# Substitutions in a minibinder against a C_GCAxxG_C_C family protein

The target is a C_GCAxxG_C_C family protein from Spirochaetota.

Target sequence: METDYVGIANGLRAKGYNCAQAVVCAFVDRLSLDELALYKLAEGFGGGMGRPDGLCGAISGGVMVLSSLHSGGNPAESTKLATYALVQELYNRFVEKNGSSVCTTLRGLDTGIELRSCLGCIEDAVIITNEILRREEAR

Starting binder sequence: GGMSRRDIREEIRRVRRRLVATIRLLAENIRRVEAKGRITPRERDMIERLIDAIARLRARLRELRAAA

A model of the two together, with the target as the first chain:
């Protein structure tokens, strides 16, 4: 039985979590980290970090998940390039599906054309992140 | 009533800004598709939507300029 991370993220969004918080906190059982700490760390990434050119918060949340689970956590033995490769895959798959990584553009605030709803962005980021994680676990 | 000349000028500016943003977004998506050498049905649908939106914005701009 597979954990319904999309359902969890949707529930968190309904409780007032922003897109970044909803995505990263949906995976809390796998992160071995305190949910309140994740909530606080992710807060600033919501709403495109308040910028018209800001990154989608759902992508930011997925980056936090991938970084937390893949990083070796050891400055003496870098895992940065391997972590960046996973993050690039999340980013590229999201953009290929949705046409942009920019919060305001996804929402259509600049063009008048919504590319993907907020909940859709969360769903996509959760699904892609989970697919990457499952692939890496099976290696 | 109708729009004042001031209102028409402001709407022209707004439509122009949306047109520029939409053209840039189309160009970004075309470049991405070209770089990978394939286009998916979803990407084709998005590019078509952007092209249609540009056409509508250009038509709206012509109407506003004629009314100014």

None of these binders has been made or assayed; all structures and binding effects are predictions.

## 1. Lysine 36 to aspartate

Substituting lysine 36 to aspartate in helix 1 likely gives a far poorer binder than the starting design, which remains the reference. Lys36 forms a salt bridge with target Glu96, whereas the variant has no reliably modelled binding mode. Aspartate probably turns that attraction into repulsion.

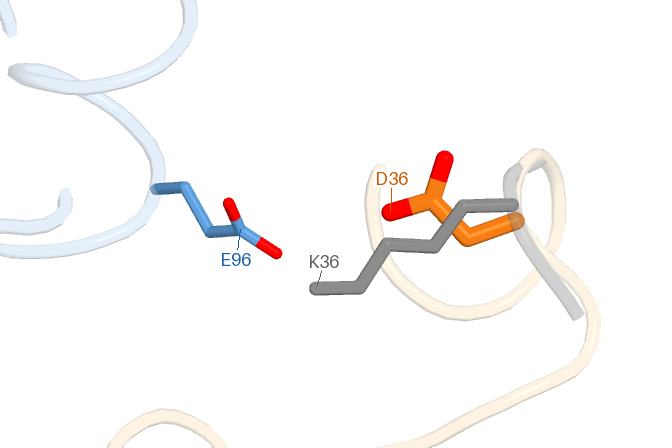
Lysine 36 (gray) to aspartate (orange), overlaid on the reference pose beside target Glu96 (blue). Dashes in these pictures mark polar contacts in a single prediction; the text goes by what most predictions agree on, which may be fewer bonds.

## 2. Arginine 42 to serine, glutamate 43 to glutamine

Following arginine 42 to serine and glutamate 43 to glutamine in helix 2, predicted affinity increases. Arg42 rests against target Lys97, which Ser42 only grazes. Glu43 lies near the negative target Glu96, and neutral Gln43 packs against it. Either substitution may relieve charge repulsion, and both are carried into the new reference.

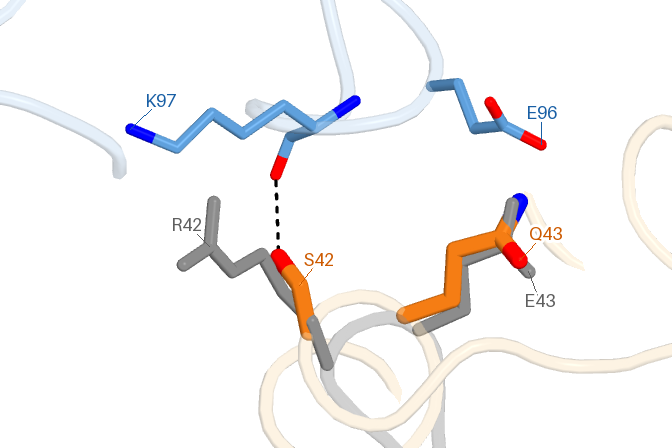
Arginine 42 to serine and glutamate 43 to glutamine, with target Glu96 and Lys97.

## 3. Arginine 18 to asparagine, threonine 40 to lysine

Carrying arginine 18 to asparagine in helix 1 and threonine 40 to lysine in the loop, the binder is expected to attach about as firmly as the reference. Asn18 keeps contact with target Thr111 but loses Gly112. Lys40 forms a salt bridge with target Glu96, which Thr40 hardly reaches. Despite further contacts gained by binder Ala21, Ser42 and Met46, no net benefit emerges, and neither substitution is kept.

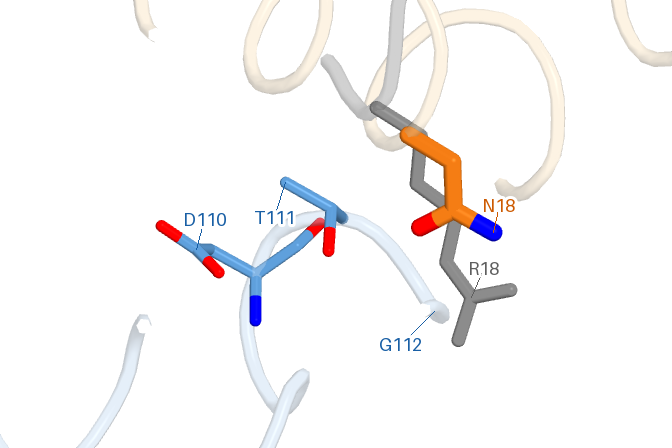
Arginine 18 to asparagine, with target Asp110, Thr111 and Gly112.

## 4. Asparagine 29 to histidine, lysine 36 to leucine

Asparagine 29 to histidine with lysine 36 to leucine, both in helix 1, likely makes a much poorer binder. In the reference, Asn29 hydrogen-bonds to the backbone of target Gly99 and Lys36 pairs with target Glu96. The variant cannot be placed with confidence and is dropped. Leucine cannot form the salt bridge, and histidine may fit poorly against the backbone.

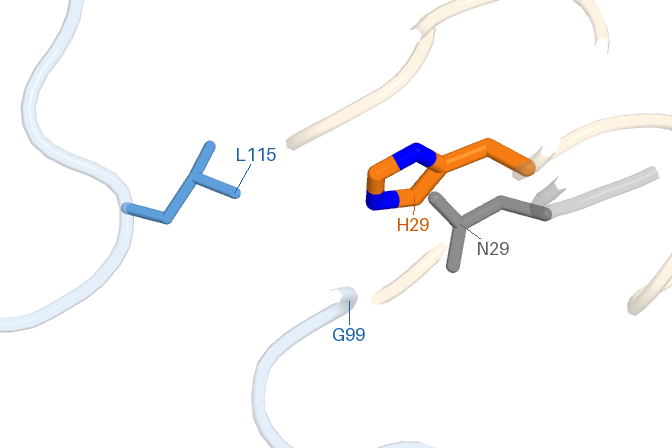
Asparagine 29 to histidine, with target Gly99 and Leu115.

## 5. Leucine 25 to tyrosine, methionine 46 to glutamate

Predicted affinity falls sharply after leucine 25 to tyrosine in helix 1 and methionine 46 to glutamate in helix 2. Leu25 sits against target Thr105 and Leu115, and Met46 against target Gly99; the variant yields no dependable complex. A bulky ring, a charge in place of nonpolar packing, or both could be responsible. The reference stands.

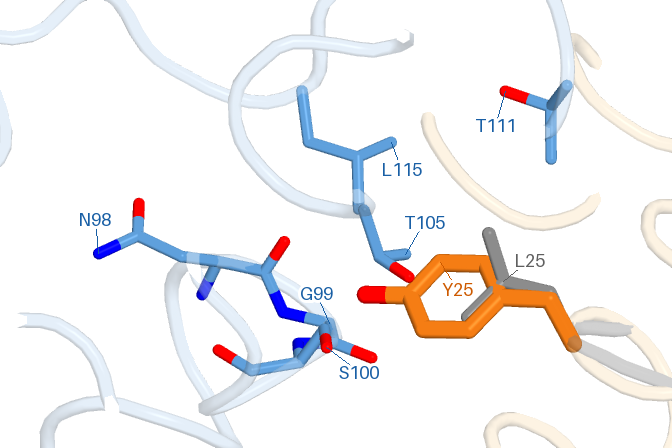
Leucine 25 to tyrosine, overlaid on the reference pose near target Thr105 and Leu115.

## 6. Methionine 46 to tryptophan

With methionine 46 to tryptophan, the binder is expected to attach far less firmly. The flexible methionine lies against target Gly99, and its replacement leaves the binding mode uncertain. A rigid indole is probably too large so close to the target backbone, and Met46 stays.

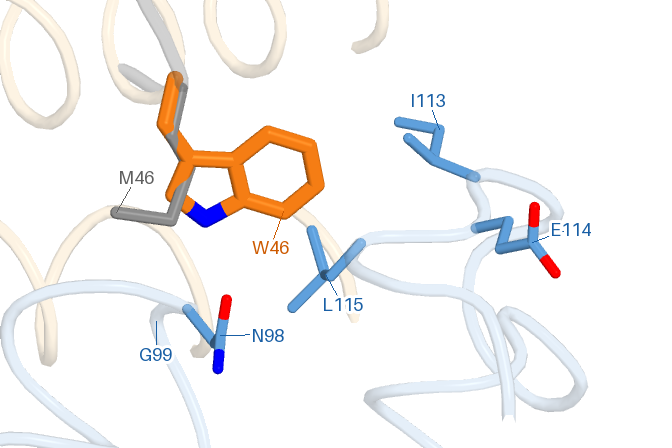
Methionine 46 to tryptophan, overlaid on the reference pose near target Asn98, Gly99 and Leu115.

## 7. Serine 42 to alanine

Serine 42 to alanine likely leaves the binder on par with the reference. Both small side chains only brush target Lys97, suggesting that the hydroxyl contributes little. Ser42 is retained.

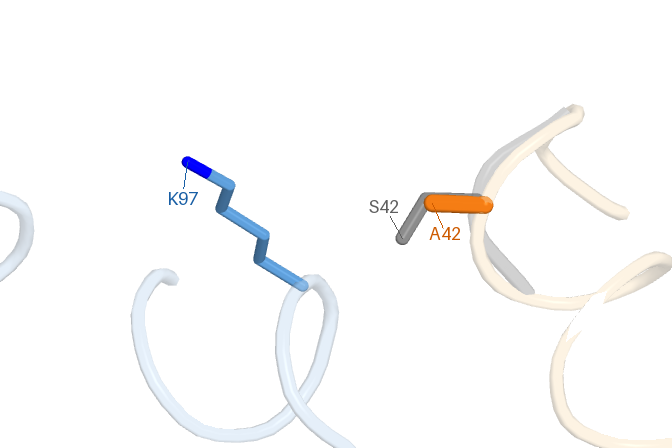
Serine 42 to alanine, with target Lys97.

## 8. Leucine 57 to histidine

Following leucine 57 to histidine in helix 2, computed affinity increases. Leu57 has no consistent target contact, whereas His57 hydrogen-bonds to the backbone of target Thr111. Binder Ala21 also gains contact with target Thr111, and binder Met46 with target Asn98. The polar imidazole plausibly adds an anchor on the target loop. This design becomes the reference.

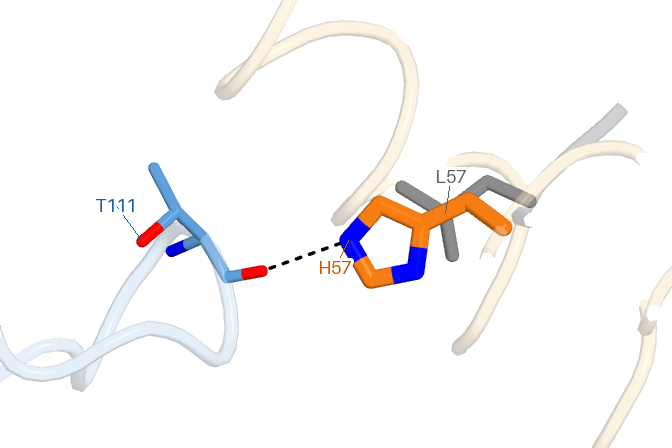
Leucine 57 to histidine, with target Thr111.

## 9. Isoleucine 8 to valine

Carrying isoleucine 8 to valine in helix 1, the binder is predicted to attach with similar firmness. Neither residue steadily contacts the target, which probably explains why a slightly smaller side chain matters little. The substitution is not kept.

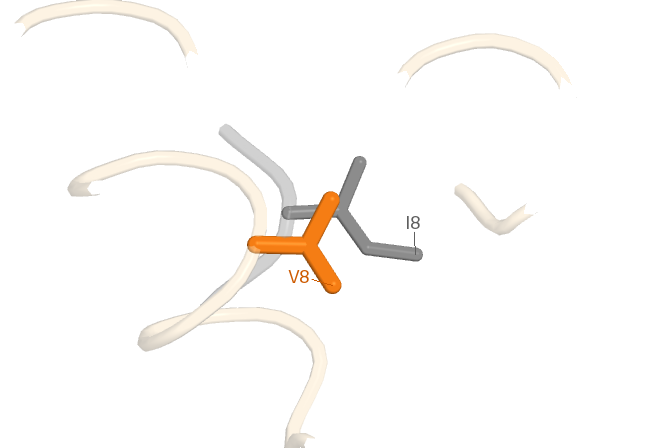
Isoleucine 8 to valine, with no target residue close enough to show.

## 10. Arginine 49 to lysine

Arginine 49 to lysine in helix 2 likely yields a binder comparable to the reference. Both residues hydrogen-bond to the backbone of target Glu114, and lysine also touches target Ile113. Either long, positive donor appears adequate, and Arg49 stays.

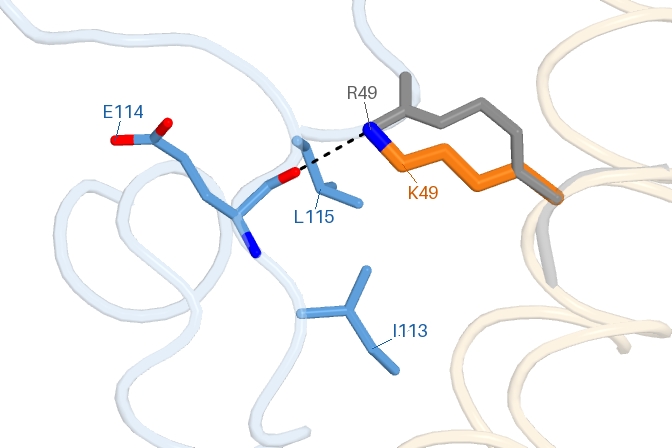
Arginine 49 to lysine, with target Ile113, Glu114 and Leu115.

## 11. Alanine 21 to aspartate, serine 42 to glutamine

Predicted affinity decreases with alanine 21 to aspartate in helix 1 and serine 42 to glutamine. Ala21 contacts target Asp110 and Thr111; Asp21 keeps only the former, bringing two negative charges together. Gln42 makes less contact with target Lys97 than Ser42 now does. Binder Arg32 loses its hydrogen bond to target Gly99, and binder Met46 loses target Asn98 and Leu115. Repulsion is a plausible cause, although Asp21 is not examined alone. Neither substitution is kept.

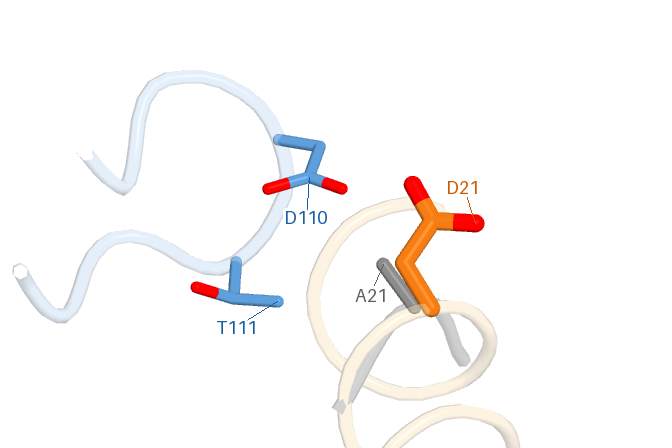
Alanine 21 to aspartate, with target Asp110 and Thr111.

## 12. Threonine 22 to histidine

With threonine 22 to histidine in helix 1, the binder is expected to hold the target much less firmly. Thr22 rests on target Thr111, while the variant has no trustworthy placement. The larger ring may crowd the target loop, and Thr22 is retained.

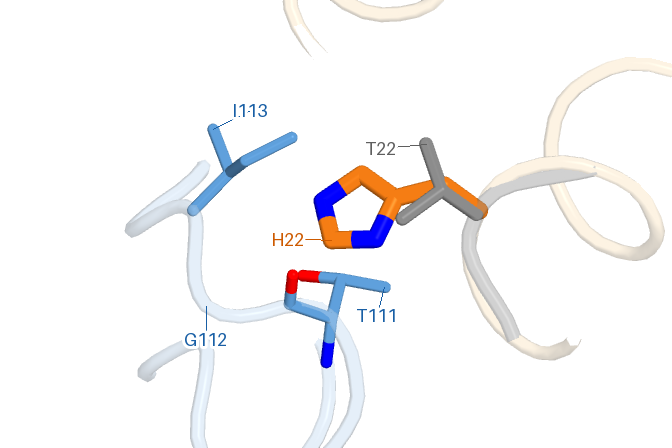
Threonine 22 to histidine, overlaid on the reference pose near target Thr111, Gly112 and Ile113.

## 13. Leucine 25 to glutamine, alanine 53 to isoleucine

Leucine 25 to glutamine with alanine 53 to isoleucine likely produces a far poorer binder. Gln25 keeps leucine's contact with target Thr105 but loses Leu115. In helix 2, Ile53 touches target Ile113, as Ala53 does. Lost hydrophobic packing at position 25 could explain the result, though added bulk at 53 may contribute. Both are discarded.

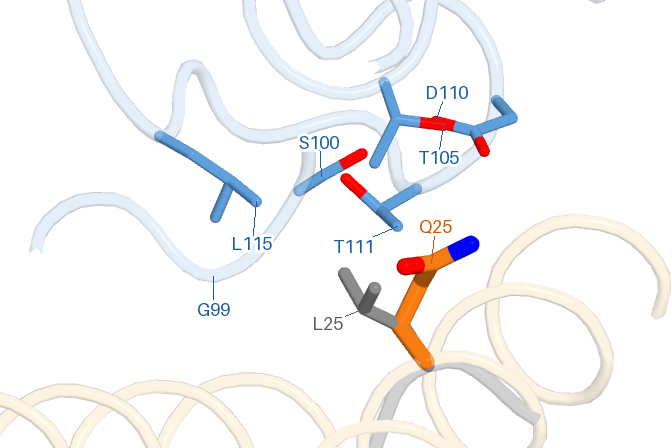
Leucine 25 to glutamine, with target residues including Thr105 and Leu115.

## 14. Alanine 21 to leucine, leucine 50 to valine

Modelled affinity is roughly maintained after alanine 21 to leucine and leucine 50 to valine. Leu21 retains target Asp110 but loses Thr111. In helix 2, either residue at position 50 only skims target Ile113 and Leu115, and binder Met46 loses its contact with the latter. Position 21 seems to tolerate some uncharged bulk. The reference is unchanged.

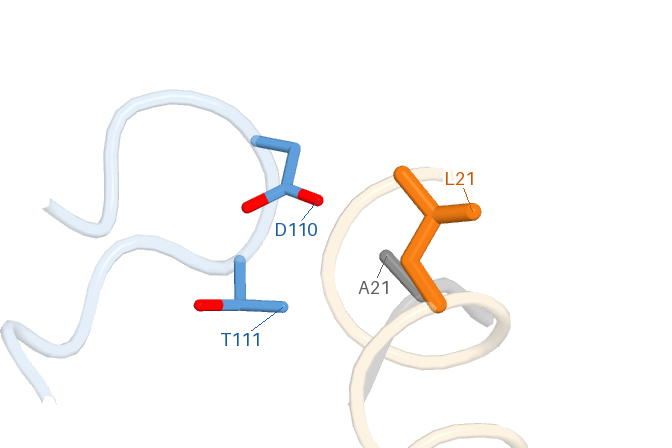
Alanine 21 to leucine, with target Asp110 and Thr111.

## 15. Leucine 25 to lysine, arginine 32 to lysine

Carrying leucine 25 to lysine and arginine 32 to lysine in helix 1, the binder is predicted to attach far less firmly. In the reference, Arg32 lies against target Val95 and hydrogen-bonds to the Gly99 backbone. The variant gives no reliable complex and is dropped. Lys25 would put a charge where leucine meets target Leu115, and Lys32 may not reproduce arginine's bonding geometry.

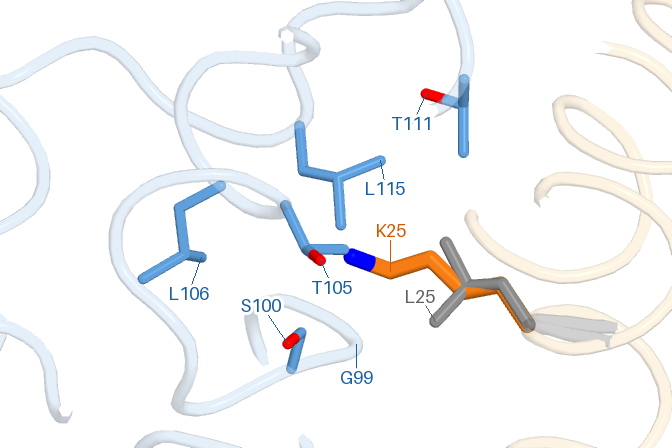
Leucine 25 to lysine, overlaid on the reference pose near target Thr105, Leu106 and Leu115.

## 16. Asparagine 29 to threonine

Asparagine 29 to threonine likely makes a poorer binder than the reference. Asn29 hydrogen-bonds to target Gly99, but Thr29 has no persistent target contact, and binder Met46 also loses that glycine. The shorter, branched side chain probably cannot reach the backbone. Asn29 stays.

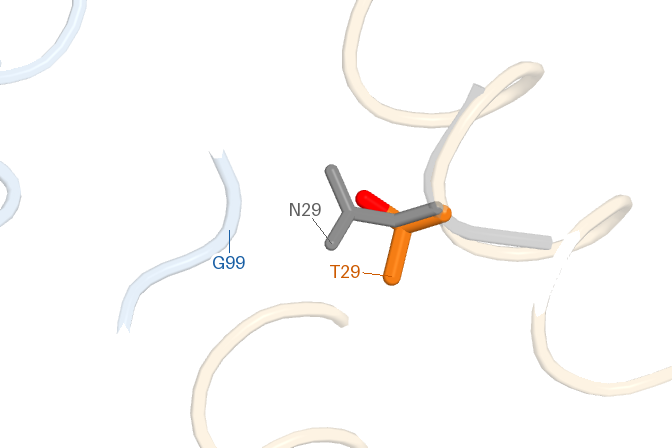
Asparagine 29 to threonine, with target Gly99.

## 17. Leucine 25 to tyrosine, arginine 49 to lysine

Following leucine 25 to tyrosine and arginine 49 to lysine, predicted affinity drops steeply. Contacts with target Thr105, Leu115 and Glu114 give way to an uncertain binding mode. Because Lys49 alone is tolerated in design 10, Tyr25 is the probable cause, perhaps overfilling the space that leucine occupies. The reference stands.

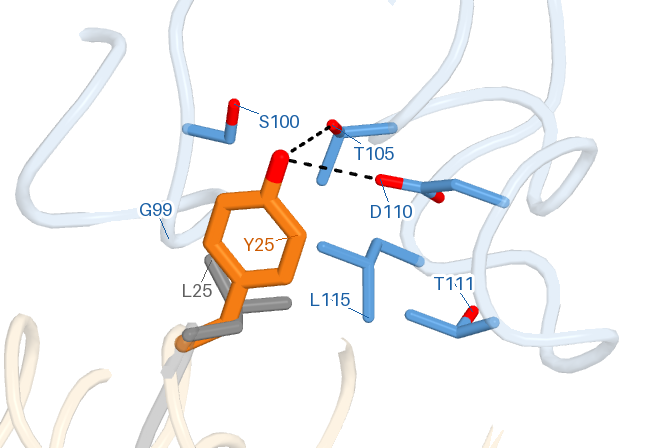
Leucine 25 to tyrosine, with target residues including Gly99, Thr105 and Leu115.

## 18. Asparagine 29 to glutamine

With asparagine 29 to glutamine, the binder is expected to attach much less firmly. Gln29 preserves both the packing and the hydrogen bond with target Gly99, but binder Arg32 loses its own bond to that backbone. The extra methylene may disturb this shared site, although the contacts do not fully explain so large an effect. The substitution is not kept.

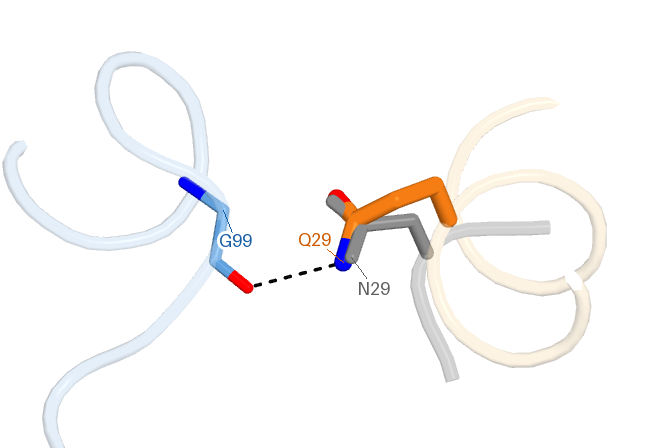
Asparagine 29 to glutamine, with target Gly99.

## Final design and what the predictions favor

Design 8 is the best overall, combining arginine 42 to serine, glutamate 43 to glutamine and leucine 57 to histidine. It is predicted to bind far better than the starting design, with a confidently modelled interface.

Final binder sequence: GGMSRRDIREEIRRVRRRLVATIRLLAENIRRVEAKGRITPSQRDMIERLIDAIARHRARLRELRAAA

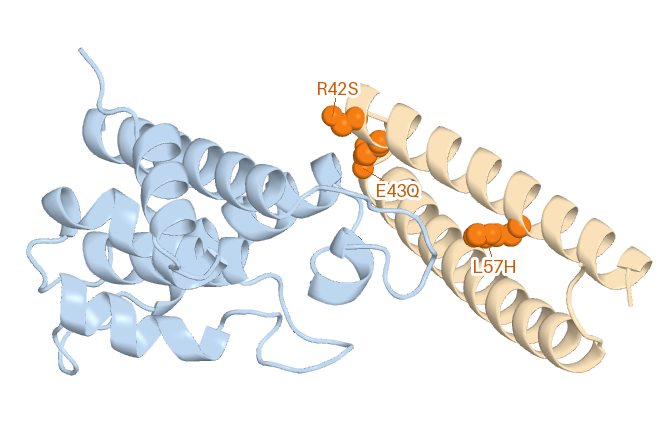
The final complex, with the target pale blue, the binder pale orange and side chains that differ from the start as orange spheres.

The predictions favor a closely fitted center: aliphatic Leu25 against target Thr105 and Leu115, flexible Met46 against target Asn98, Gly99 and Leu115, and compact Thr22 against target Thr111. Larger rings at these binder positions are best avoided. Polar or charged residues at 25, and glutamate at 46, also fare badly, although they appear only in paired substitutions.

Around this center, the models favor hydrogen bonds to the target's loop backbone: from binder Asn29 and Arg32 to target Gly99, from arginine or lysine at 49 to target Glu114, and from His57 to target Thr111. Length appears critical at 29, where neither threonine nor glutamine can stand in for asparagine.

Finally, the predictions favor compatible charges, with positive Lys36 facing target Glu96, neutral residues at binder positions 42 and 43, and an uncharged residue at 21. They argue against acidic side chains beside target Glu96 or Asp110.